Scientist: The target is a PLAT domain-containing protein, possibly just one domain of it: MKIEFIKNIQFTKLVKADGQLREFNFRKISGSKEGLFSVDVSDDRGNRKMFKMAKSENSWKIVGEEPLPDWIYKNESIFNELIEEELKING

The starting antibody Fv, numbered sequentially along each chain, is: VH: QVQLVQSGAEVKKPGASVKVSCKASGYTFTGSMIHWVRQAPGQGLEWMGRINPYNGYTKYAPRLQDRVTMTRDTSTSTVYMELSSLRSEDTAVYYCARSFADGKDYWGQGTTVTVSS VL: DVVMTQSPLSLPVTLGQPASISCKSSQSLKDLQGITLLNWFQQRPGQSPRRLIYEASKRASGVPDRFSGSGSGTDFTLKISRVEAEDVGVYYCMQILKPPYTFGQGTRLEIK

A model of the two together, with the target as the first chain:
Amino acid sequence: MKIEFIKNIQFTKLVKADGQLREFNFRKISGSKEGLFSVDVSDDRGNRKMFKMAKSENSWKIVGEEPLPDWIYKNESIFNELIEEELKING
Amino acid sequence: QVQLVQSGAEVKKPGASVKVSCKASGYTFTGSMIHWVRQAPGQGLEWMGRINPYNGYTKYAPRLQDRVTMTRDTSTSTVYMELSSLRSEDTAVYYCARSFADGKDYWGQGTTVTVSS
Amino acid sequence: DVVMTQSPLSLPVTLGQPASISCKSSQSLKDLQGITLLNWFQQRPGQSPRRLIYEASKRASGVPDRFSGSGSGTDFTLKISRVEAEDVGVYYCMQILKPPYTFGQGTRLEIK
């Protein structure tokens, strides 16, 4: 077990999805090799949508079986680029 | 309707701390970021940071990072901004504001903090 | 940090005449989707700021159509087609591409 504390990676990015800019909140989930990201976003009514992203074949992909709105799936490649940019900054 | 109601004016001495509250109503509190912006007398606007009310996570302006703390209480739909080690240049009106992303715009009324000996 | 530079800093205008305010950023404000992440705010005397424009050119809810925003990349303009007395105040551009989010210095609009 490492003695040092691992830096907690979390960030928010604006992504235009379904006609408006939305605040997508990313949080790295500790305990996995490259990790998972938990992502959340509110819809127009304030209802929370949550999904996870895992790295597969050198890109971050949405994982899980729960259906999500199309405007989340359509932006998967943007989410991948945003995660990769943030990992460069934070290490 | 959507409202952000801030706590009242504060007078502080240098070296003290101040904690300003911002109570939200009329929308799902955890669904939007809350930003803090300040304005010294006769000066422009300065972004201080933001908090995600859902999980409490924050991002601060680097100039203030060592002295500012933002928190929230979901049971009262309230965010707080605390600024420590106050200096005279911290004299300002402090605003909370909901999300800058969409075409809707909601600001608190502002809280005047005066730092004087 | 992204530096935002406004000009002019003081703008006296005759009632009914147009006004134009410039804002320049130290780097492009386009995101990965090509969206320009620039806001314009108005602050009337004694009031909280109010957003006028988002995404460089879109009017926020309730903003009169005499206000328009234009520009892309690093050069942006806010225009008021016919200045009214209620337009007196200070106008700020703000970038929301990268934290720390930053404002221009402000442009004080006054009636001559």
């Amino acid at each position: 077990m490492k003695i040092e504390f691992i830096k907690n990676i979390q960030f928010t990015k604006l992504v235009k999805a379904d006609g408006q800019l939305r605040e997508f909140n990313f949080r790295k989930i500790s305990g996995s090799k490259e990790g998972l990201f938990s992502v959340d976003v509110s819809d127009d009514r304030g209802n929370r949508k949550m999904f996870k992203m895992a790295k597969s074949e050198n890109s971050w992909k949405i994982v899980g079986e729960e259906p999500l709105p199309d405007w989340i799936y359509k932006n998967e490649s943007i989410f991948n680029e945003l995660i990769e940019e943030e990992l460069k900054i934070n290490g | 309707q959507v409202q952000l109601v801030q706590s009242g004016a504060e007078v502080k001495k240098p070296g003290a701390s101040v904690k300003v509250s911002c109570k939200a109503s009329g929308y799902t509190f955890t669904g939007s970021m809350i930003h803090w912006v300040r304005q010294a007398p006769g000066q422009g606007l300065e972004w201080m940071g933001r908090i995600n009310p859902y999980n409490g996570y924050t991002k601060y302006a680097p100039r203030l990072q060592d002295r500012v703390t933002m928190t929230r209480d979901t049971s009262t739909s309230t965010v707080y901004m605390e600024l420590s080690s106050l200096r005279s240049e911290d004299t300002a009106v402090y605003y909370c504001a909901r999300s800058f992303a969409d075409g809707k715009d909601y600001w608190g009324q502002g809280t005047t903090v005066t730092v004087s000996s | 940090d992204v530096v935002m530079t406004q000009s002019p800093l003081s703008l006296p205008v005759t009632l009914g005449q147009p006004a134009s305010i410039s804002c320049k950023s130290s780097q492009s404000l386009k995101d990965l989707q090509g969206i320009t992440l620039l806001n314009w705010f108005q602050q009337r005397p004694g009031q909280s700021p109010r957003r006028l424009i988002y995404e460089a050119s879109k009017r926020a809810s309730g903003v009169p159509d005499r206000f328009s925003g234009s520009g892309s990349g690093t050069d942006f303009t806010l225009k008021i087609s016919r200045v009214e007395a209620e337009d007196v105040g200070v106008y700020y551009c703000m970038q929301i591409l990268k934290p720390p989010y930053t404002f221009g210095q402000g442009t004080r609009l006054e009636i001559k």

All structures and outcomes here are computed predictions, untested by experiment.

What do heavy-chain Y57N and light-chain E55Y and I96W together do to binding?

Colleague: They are predicted to impair it severely, so the starting design remains our template. There, heavy-chain Tyr57 lies against target Gln10 and hydrogen-bonds to Arg27, light-chain Glu55 forms a salt bridge with target Lys16, and light-chain Ile96 touches target Leu14. The mutant cannot be placed reliably, and no single replacement can be blamed.

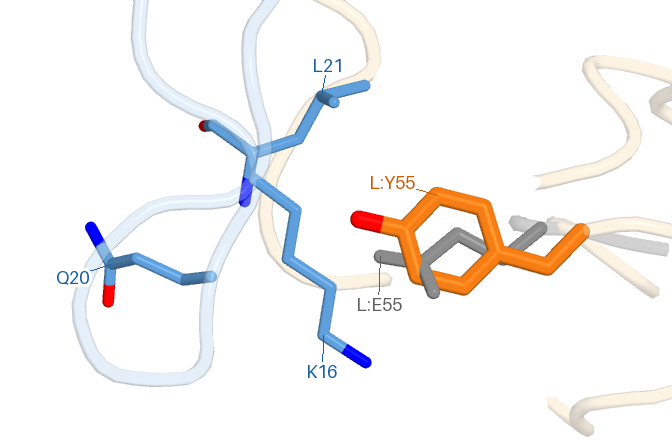
Light-chain E55Y beside target Lys16, Gln20 and Leu21, with the old side chain gray, the new one orange and target residues blue. In every panel, a dashed line is a polar contact in that particular model; the discussion ignores those that don't recur across predictions.

Scientist: Does light-chain E55V alone weaken the interaction?

Colleague: Yes, the modelled interaction is far weaker. Glu55 pairs with target Lys16 and rests against Leu21. Valine is shorter and uncharged, so losing the salt bridge is a likely cause, though the mutant's own contacts are uncertain.

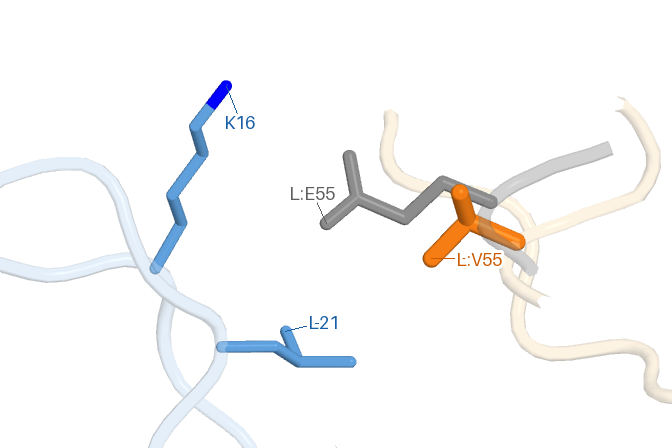
Light-chain E55V with target Lys16 and Leu21.

Scientist: What is the predicted binding consequence of heavy-chain Y57R?

Colleague: Decline. Tyrosine's contact with target Gln10 and hydrogen bond to Arg27 give way to an arginine pressed against Arg27, where the positive charges probably repel. Heavy-chain Met33 also loses its backbone hydrogen bond to target Glu23, and heavy-chain Ala101 leaves target Leu14.

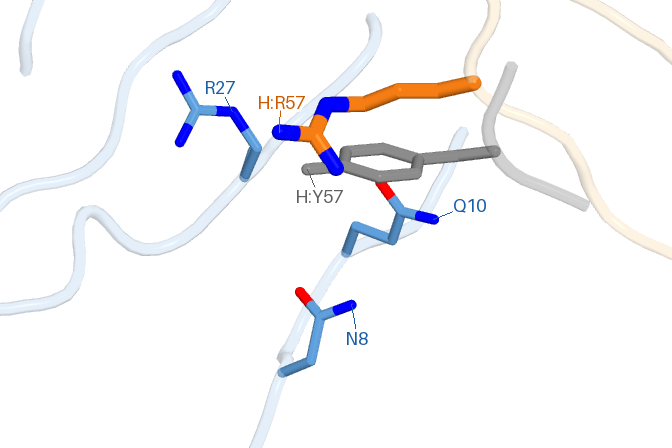
Heavy-chain Y57R with target Asn8, Gln10 and Arg27.

Scientist: Do heavy-chain N55V and Y57R with light-chain L37M give the target a stronger partner than the template?

Colleague: No, a much weaker one is predicted, with no dependable placement. In the template, heavy-chain Asn55 grazes target Gln10 and light-chain Leu37 meets target Leu21. Y57R was unfavorable alone and probably contributes, but the shares of the others are unknown.

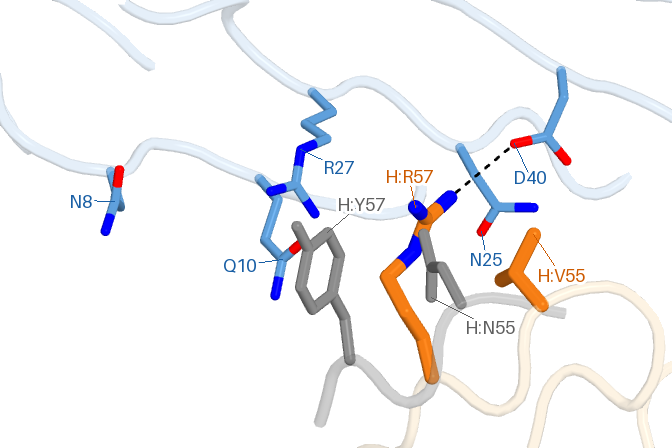
Heavy-chain Y57R and N55V near target Gln10, Asn25 and Arg27.

Scientist: Does the mutant with heavy-chain Y54R and light-chain L32F and I96F bind less well than the template?

Colleague: Yes, far less well in the prediction, and its position is unresolved. Heavy-chain Tyr54 lay against target Arg48, which might repel an arginine. Light-chain Leu32 sat on a target helix and light-chain Ile96 on target Leu14, where phenylalanines might be too bulky.

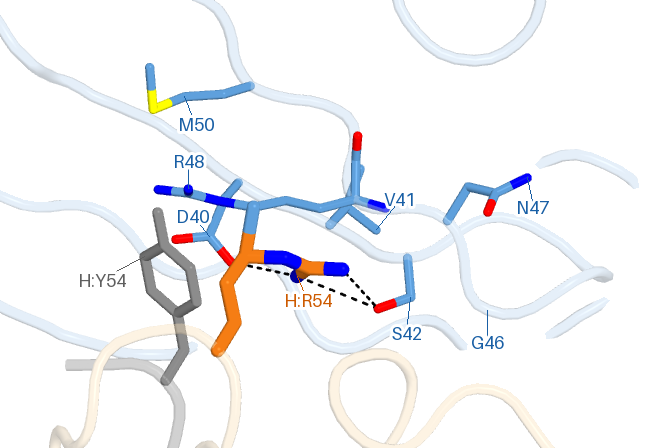
Heavy-chain Y54R near target Asp40, Arg48 and Met50.

Scientist: What does light-chain D31L do to binding?

Colleague: It is expected to impair it. Asp31, in CDR-L1, only brushes target Leu14, and the mutant has no trustworthy arrangement on the target, so the contacts don't explain the loss.

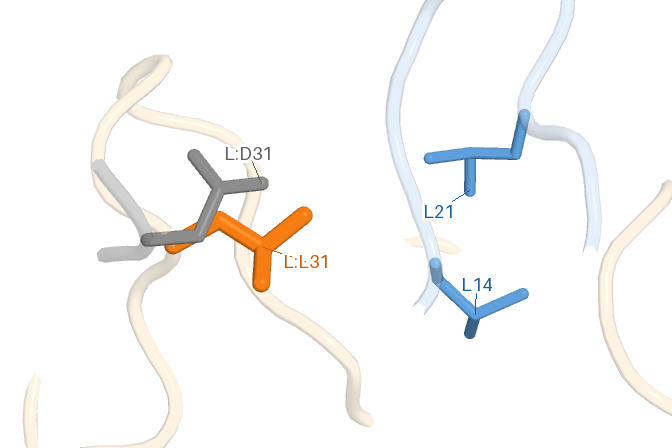
Light-chain D31L with target Leu14 and Leu21.

Scientist: Does heavy-chain R50Y weaken the interaction?

Colleague: No, the predicted interaction tightens, and this mutant becomes the template. Arg50, in CDR-H2, scarcely reached target Phe11 and Thr12. Tyrosine both rests against Thr12 and hydrogen-bonds to it, suggesting that a ring bearing a hydroxyl suits this small polar strand residue.

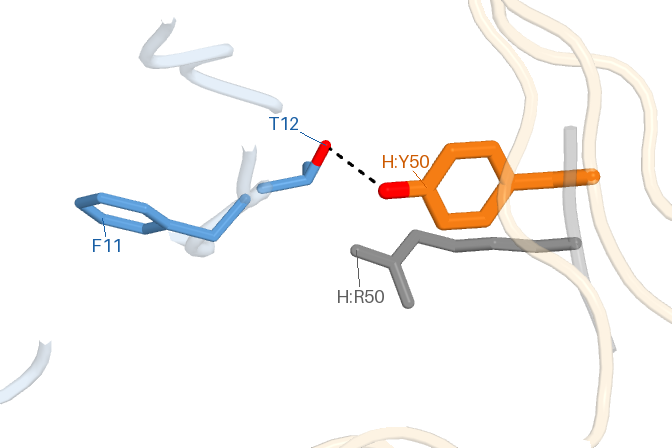
Heavy-chain R50Y with target Phe11 and Thr12.

Scientist: What is the computed effect of heavy-chain Y54F on binding?

Colleague: None. Both rings lie against target Arg48 and Met50, so the hydroxyl seems dispensable. Phenylalanine also reaches target Asp40 without a clear benefit, and the template keeps tyrosine.

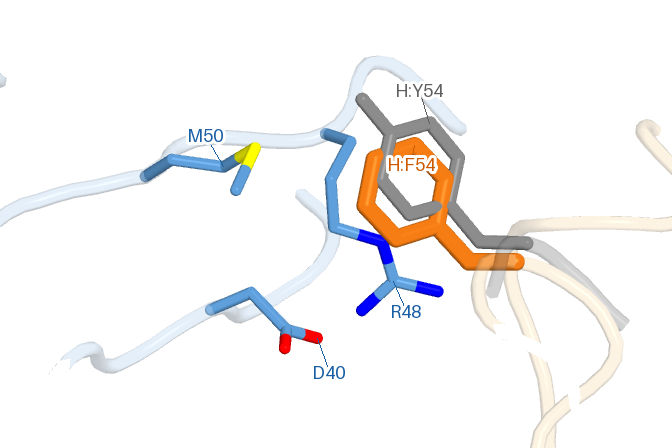
Heavy-chain Y54F with target Asp40, Arg48 and Met50.

Scientist: Does light-chain E55K give the target a stronger partner?

Colleague: No, a far weaker one, as modelled. Contact with target Leu21 survives, but the salt bridge to Lys16 becomes a meeting of positive charges, and light-chain Leu32 loses target Glu85. Together with the valine and tyrosine mutants, this suggests that the position needs its negative charge.

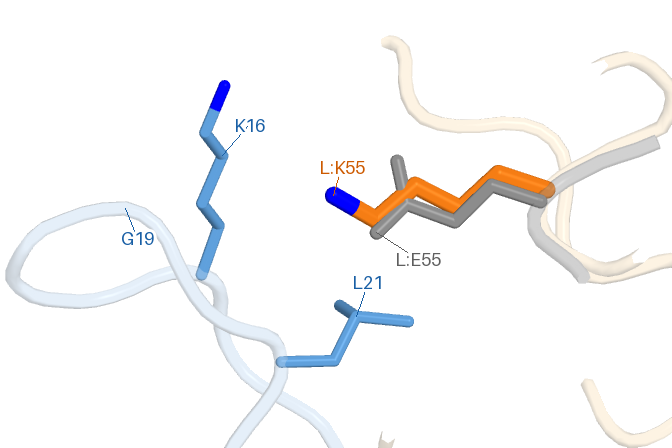
Light-chain E55K with target Lys16, Gly19 and Leu21.

Scientist: Does heavy-chain M33K bind less well than the template?

Colleague: Yes, it is predicted to bind less well. Lysine keeps methionine's contacts with target Thr12 and Glu23, adding a salt bridge to Glu23 and hydrogen bonds to Thr12 and Asn25. However, heavy-chain Tyr50 and Ala101 lose their packing against target Thr12 and Leu21, respectively. Those losses, plus the cost of stripping water from a charge, may outweigh the new bonds.

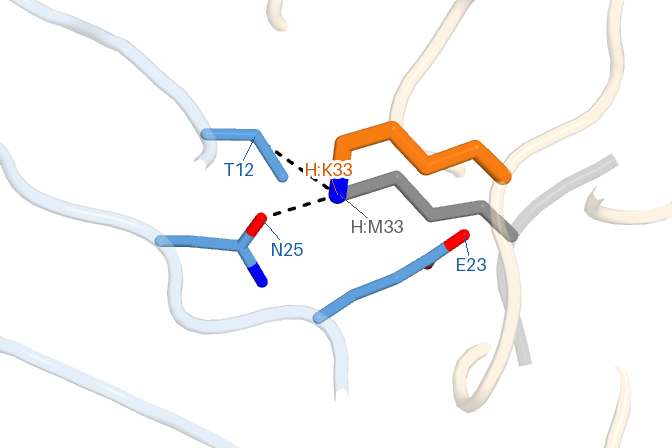
Heavy-chain M33K with target Thr12, Glu23 and Asn25.

Scientist: Explain what light-chain L32S does to binding.

Colleague: It sharply impairs predicted binding, leaving no reliable complex. Leu32 covers Glu81, Leu82 and Glu85 on a target helix. Small, polar serine presumably cannot replace that nonpolar contact with the leucine and the glutamates' carbon stems.

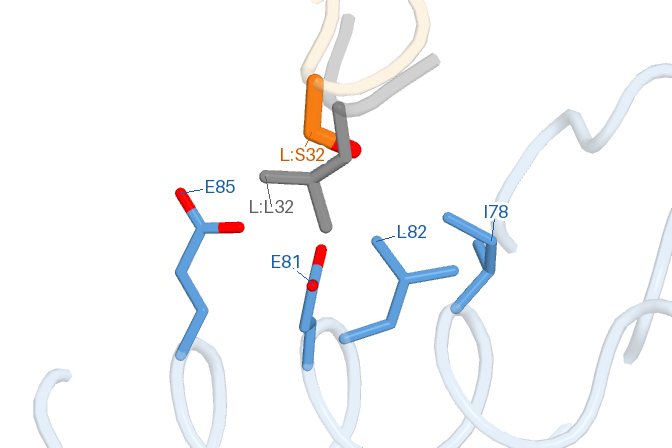
Light-chain L32S with target Ile78, Glu81, Leu82 and Glu85.

Scientist: Do heavy-chain M33L, Y54F and G103N together weaken the interaction?

Colleague: No, it is computed to tighten, and all three enter the template. Leu33 preserves methionine's contacts with target Thr12 and Glu23, including the backbone hydrogen bond. Phe54 keeps target Arg48 but not Met50, and position 103, in CDR-H3, has no lasting target contact before or after. Heavy-chain Tyr50 loses its packing against target Thr12. These contacts neither explain the gain nor single out a replacement.

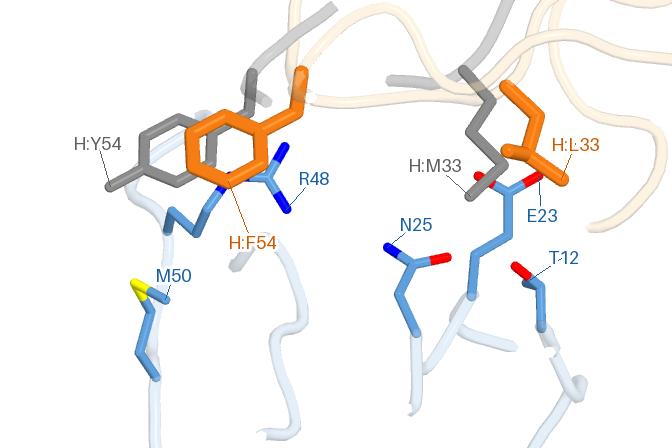
Heavy-chain M33L and Y54F near target Thr12, Glu23, Arg48 and Met50.

Scientist: Give me a verdict on the predicted effect of heavy-chain G31R and A101D with light-chain K98Q.

Colleague: Decline. Heavy-chain Arg31 touches target Gly46 but gives up glycine's backbone hydrogen bond to Ser42. Heavy-chain Asp101 keeps alanine's contact with target Leu21, loses Leu14 and brings a negative charge near Glu23. Either change could outweigh the contacts that heavy-chain Asp102 gains with target Gln20 and Leu21. Light-chain position 98 makes no steady contact in either form.

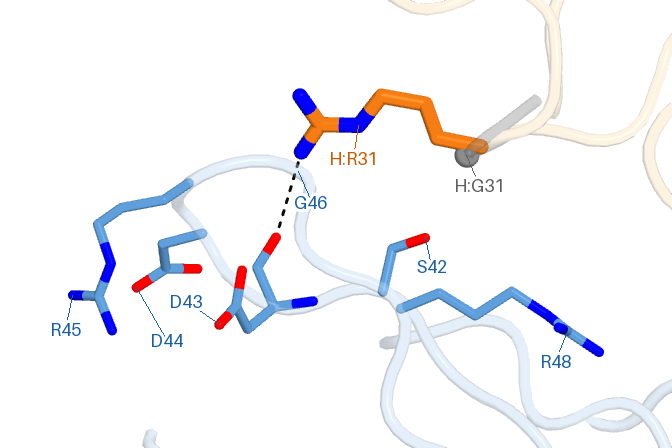
Heavy-chain G31R near target Ser42, Gly46 and Arg48.

Scientist: Does heavy-chain S99T give the target a stronger partner?

Colleague: Yes, a stronger one is predicted, and it becomes the template. Serine hydrogen-bonded to target Glu23, which threonine hardly reaches. Further along CDR-H3, Ala101 releases target Leu21, while heavy-chain Asp102 gains a backbone-to-backbone hydrogen bond with it. The branched threonine may favor a loop shape that pairs with this target strand.

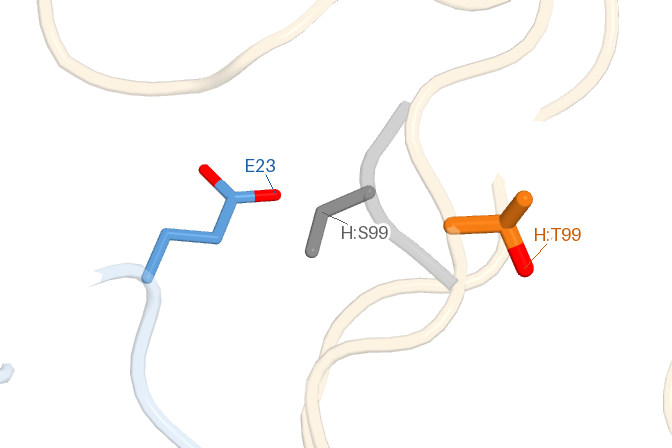
Heavy-chain S99T with target Glu23.

Scientist: Does the mutant with heavy-chain F54Y and T99M and light-chain Q33E bind less well?

Colleague: Yes, it is expected to bind far less well, with no clear placement. Light-chain Gln33 hydrogen-bonded to target Asn75 and the Lys16 backbone while touching Ile78. Glutamate's side chain cannot donate hydrogen bonds, which may matter, and methionine could disturb CDR-H3. Tyrosine and phenylalanine were about equivalent beside target Arg48 earlier, making F54Y a less likely cause.

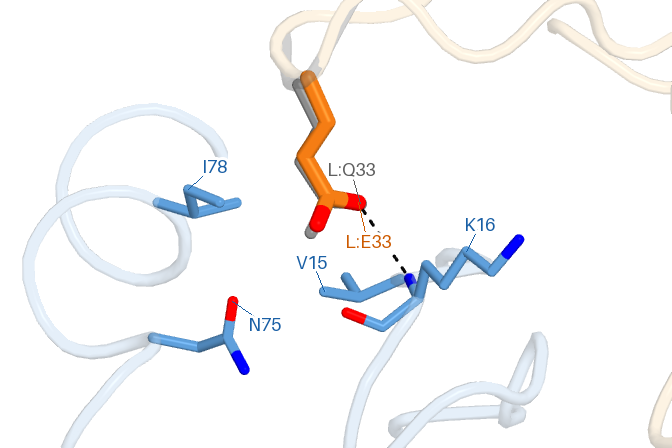
Light-chain Q33E with target Val15, Lys16, Asn75 and Ile78.

Scientist: What does the heavy-chain reversal N103G do to binding?

Colleague: It greatly impairs modelled binding. Asn103 only skims target Gln20, and glycine makes no lasting contact, yet the backbone pairing of heavy-chain Asp102 with target Leu21 disappears. New contacts, including a hydrogen bond from heavy-chain Thr99 to target Glu23, don't compensate. Asparagine therefore matters in this template, perhaps because glycine leaves the loop too flexible.

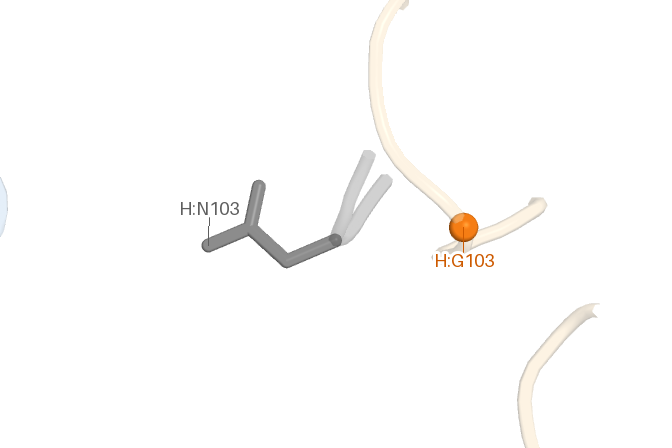
Heavy-chain N103G, with the old binder laid onto the new pose and no target residue close enough to draw.

Scientist: Do heavy-chain D102R and N103H with light-chain D31E weaken the interaction?

Colleague: Yes, they weaken it in the prediction. Heavy-chain Asp102 nestled against target Gln20 and Leu21 and bonded to the Leu21 backbone, whereas arginine makes only glancing contacts. Heavy-chain His103 settles against target Gln20, and light-chain Glu31 loses aspartate's faint touch on target Leu14. The lost backbone bonding is a plausible cause, though D102R is not isolated here.

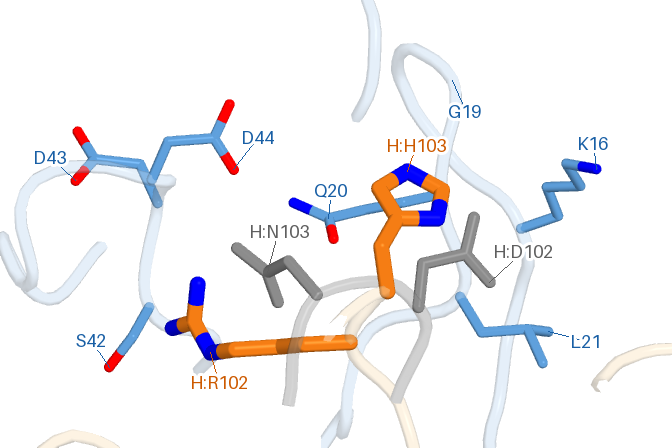
Heavy-chain D102R and N103H near target Gln20, Leu21, Ser42, Asp43 and Asp44.

Scientist: What is the expected binding consequence of heavy-chain F54Q?

Colleague: None. Glutamine lies against target Arg48 as phenylalanine did, so a ring seems unnecessary there. Light-chain Gln33 loses its hydrogen bond to target Asn75 at little apparent cost. The template keeps phenylalanine.

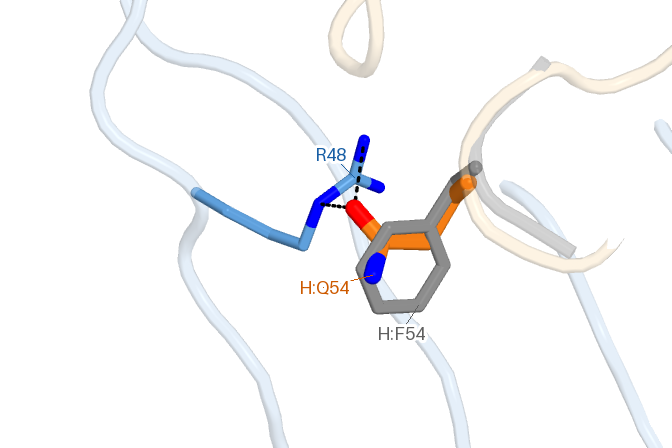
Heavy-chain F54Q with target Arg48.

Scientist: Which design is best overall?

Colleague: The template carrying heavy-chain M33L, R50Y, Y54F, S99T and G103N, with the light chain unchanged. It is predicted to bind far better than the start, with a confidently modelled interface: VH: QVQLVQSGAEVKKPGASVKVSCKASGYTFTGSLIHWVRQAPGQGLEWMGYINPFNGYTKYAPRLQDRVTMTRDTSTSTVYMELSSLRSEDTAVYYCARTFADNKDYWGQGTTVTVSS VL: DVVMTQSPLSLPVTLGQPASISCKSSQSLKDLQGITLLNWFQQRPGQSPRRLIYEASKRASGVPDRFSGSGSGTDFTLKISRVEAEDVGVYYCMQILKPPYTFGQGTRLEIK

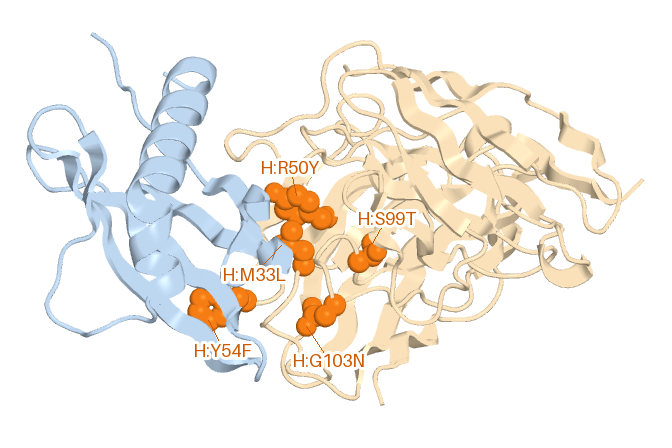
The whole final complex, with the target pale blue, the binder pale orange and side chains that differ from the start as orange spheres.

Scientist: What does this target want from a binder?

Colleague: On the light chain, the predictions favor keeping an acid at 55 for target Lys16, leucine at 32 against the target helix around Leu82, and glutamine at 33 for the target's Lys16 backbone.

On the heavy chain, they favor tyrosine over arginine at 50 and 57, near target Thr12 and Gln10, and a nonpolar residue such as leucine at 33. Position 54 is tolerant, with tyrosine, phenylalanine or glutamine all lying against target Arg48. In CDR-H3, they favor Thr99 and Asn103, which hardly touch the target but appear to hold heavy-chain Asp102 against the backbone of target Leu21.

They disfavor positive charges facing target Lys16 or Arg27, lysine at heavy-chain 33 despite its extra bonds, a small polar residue at light-chain 32, and glycine at heavy-chain 103 in the final loop.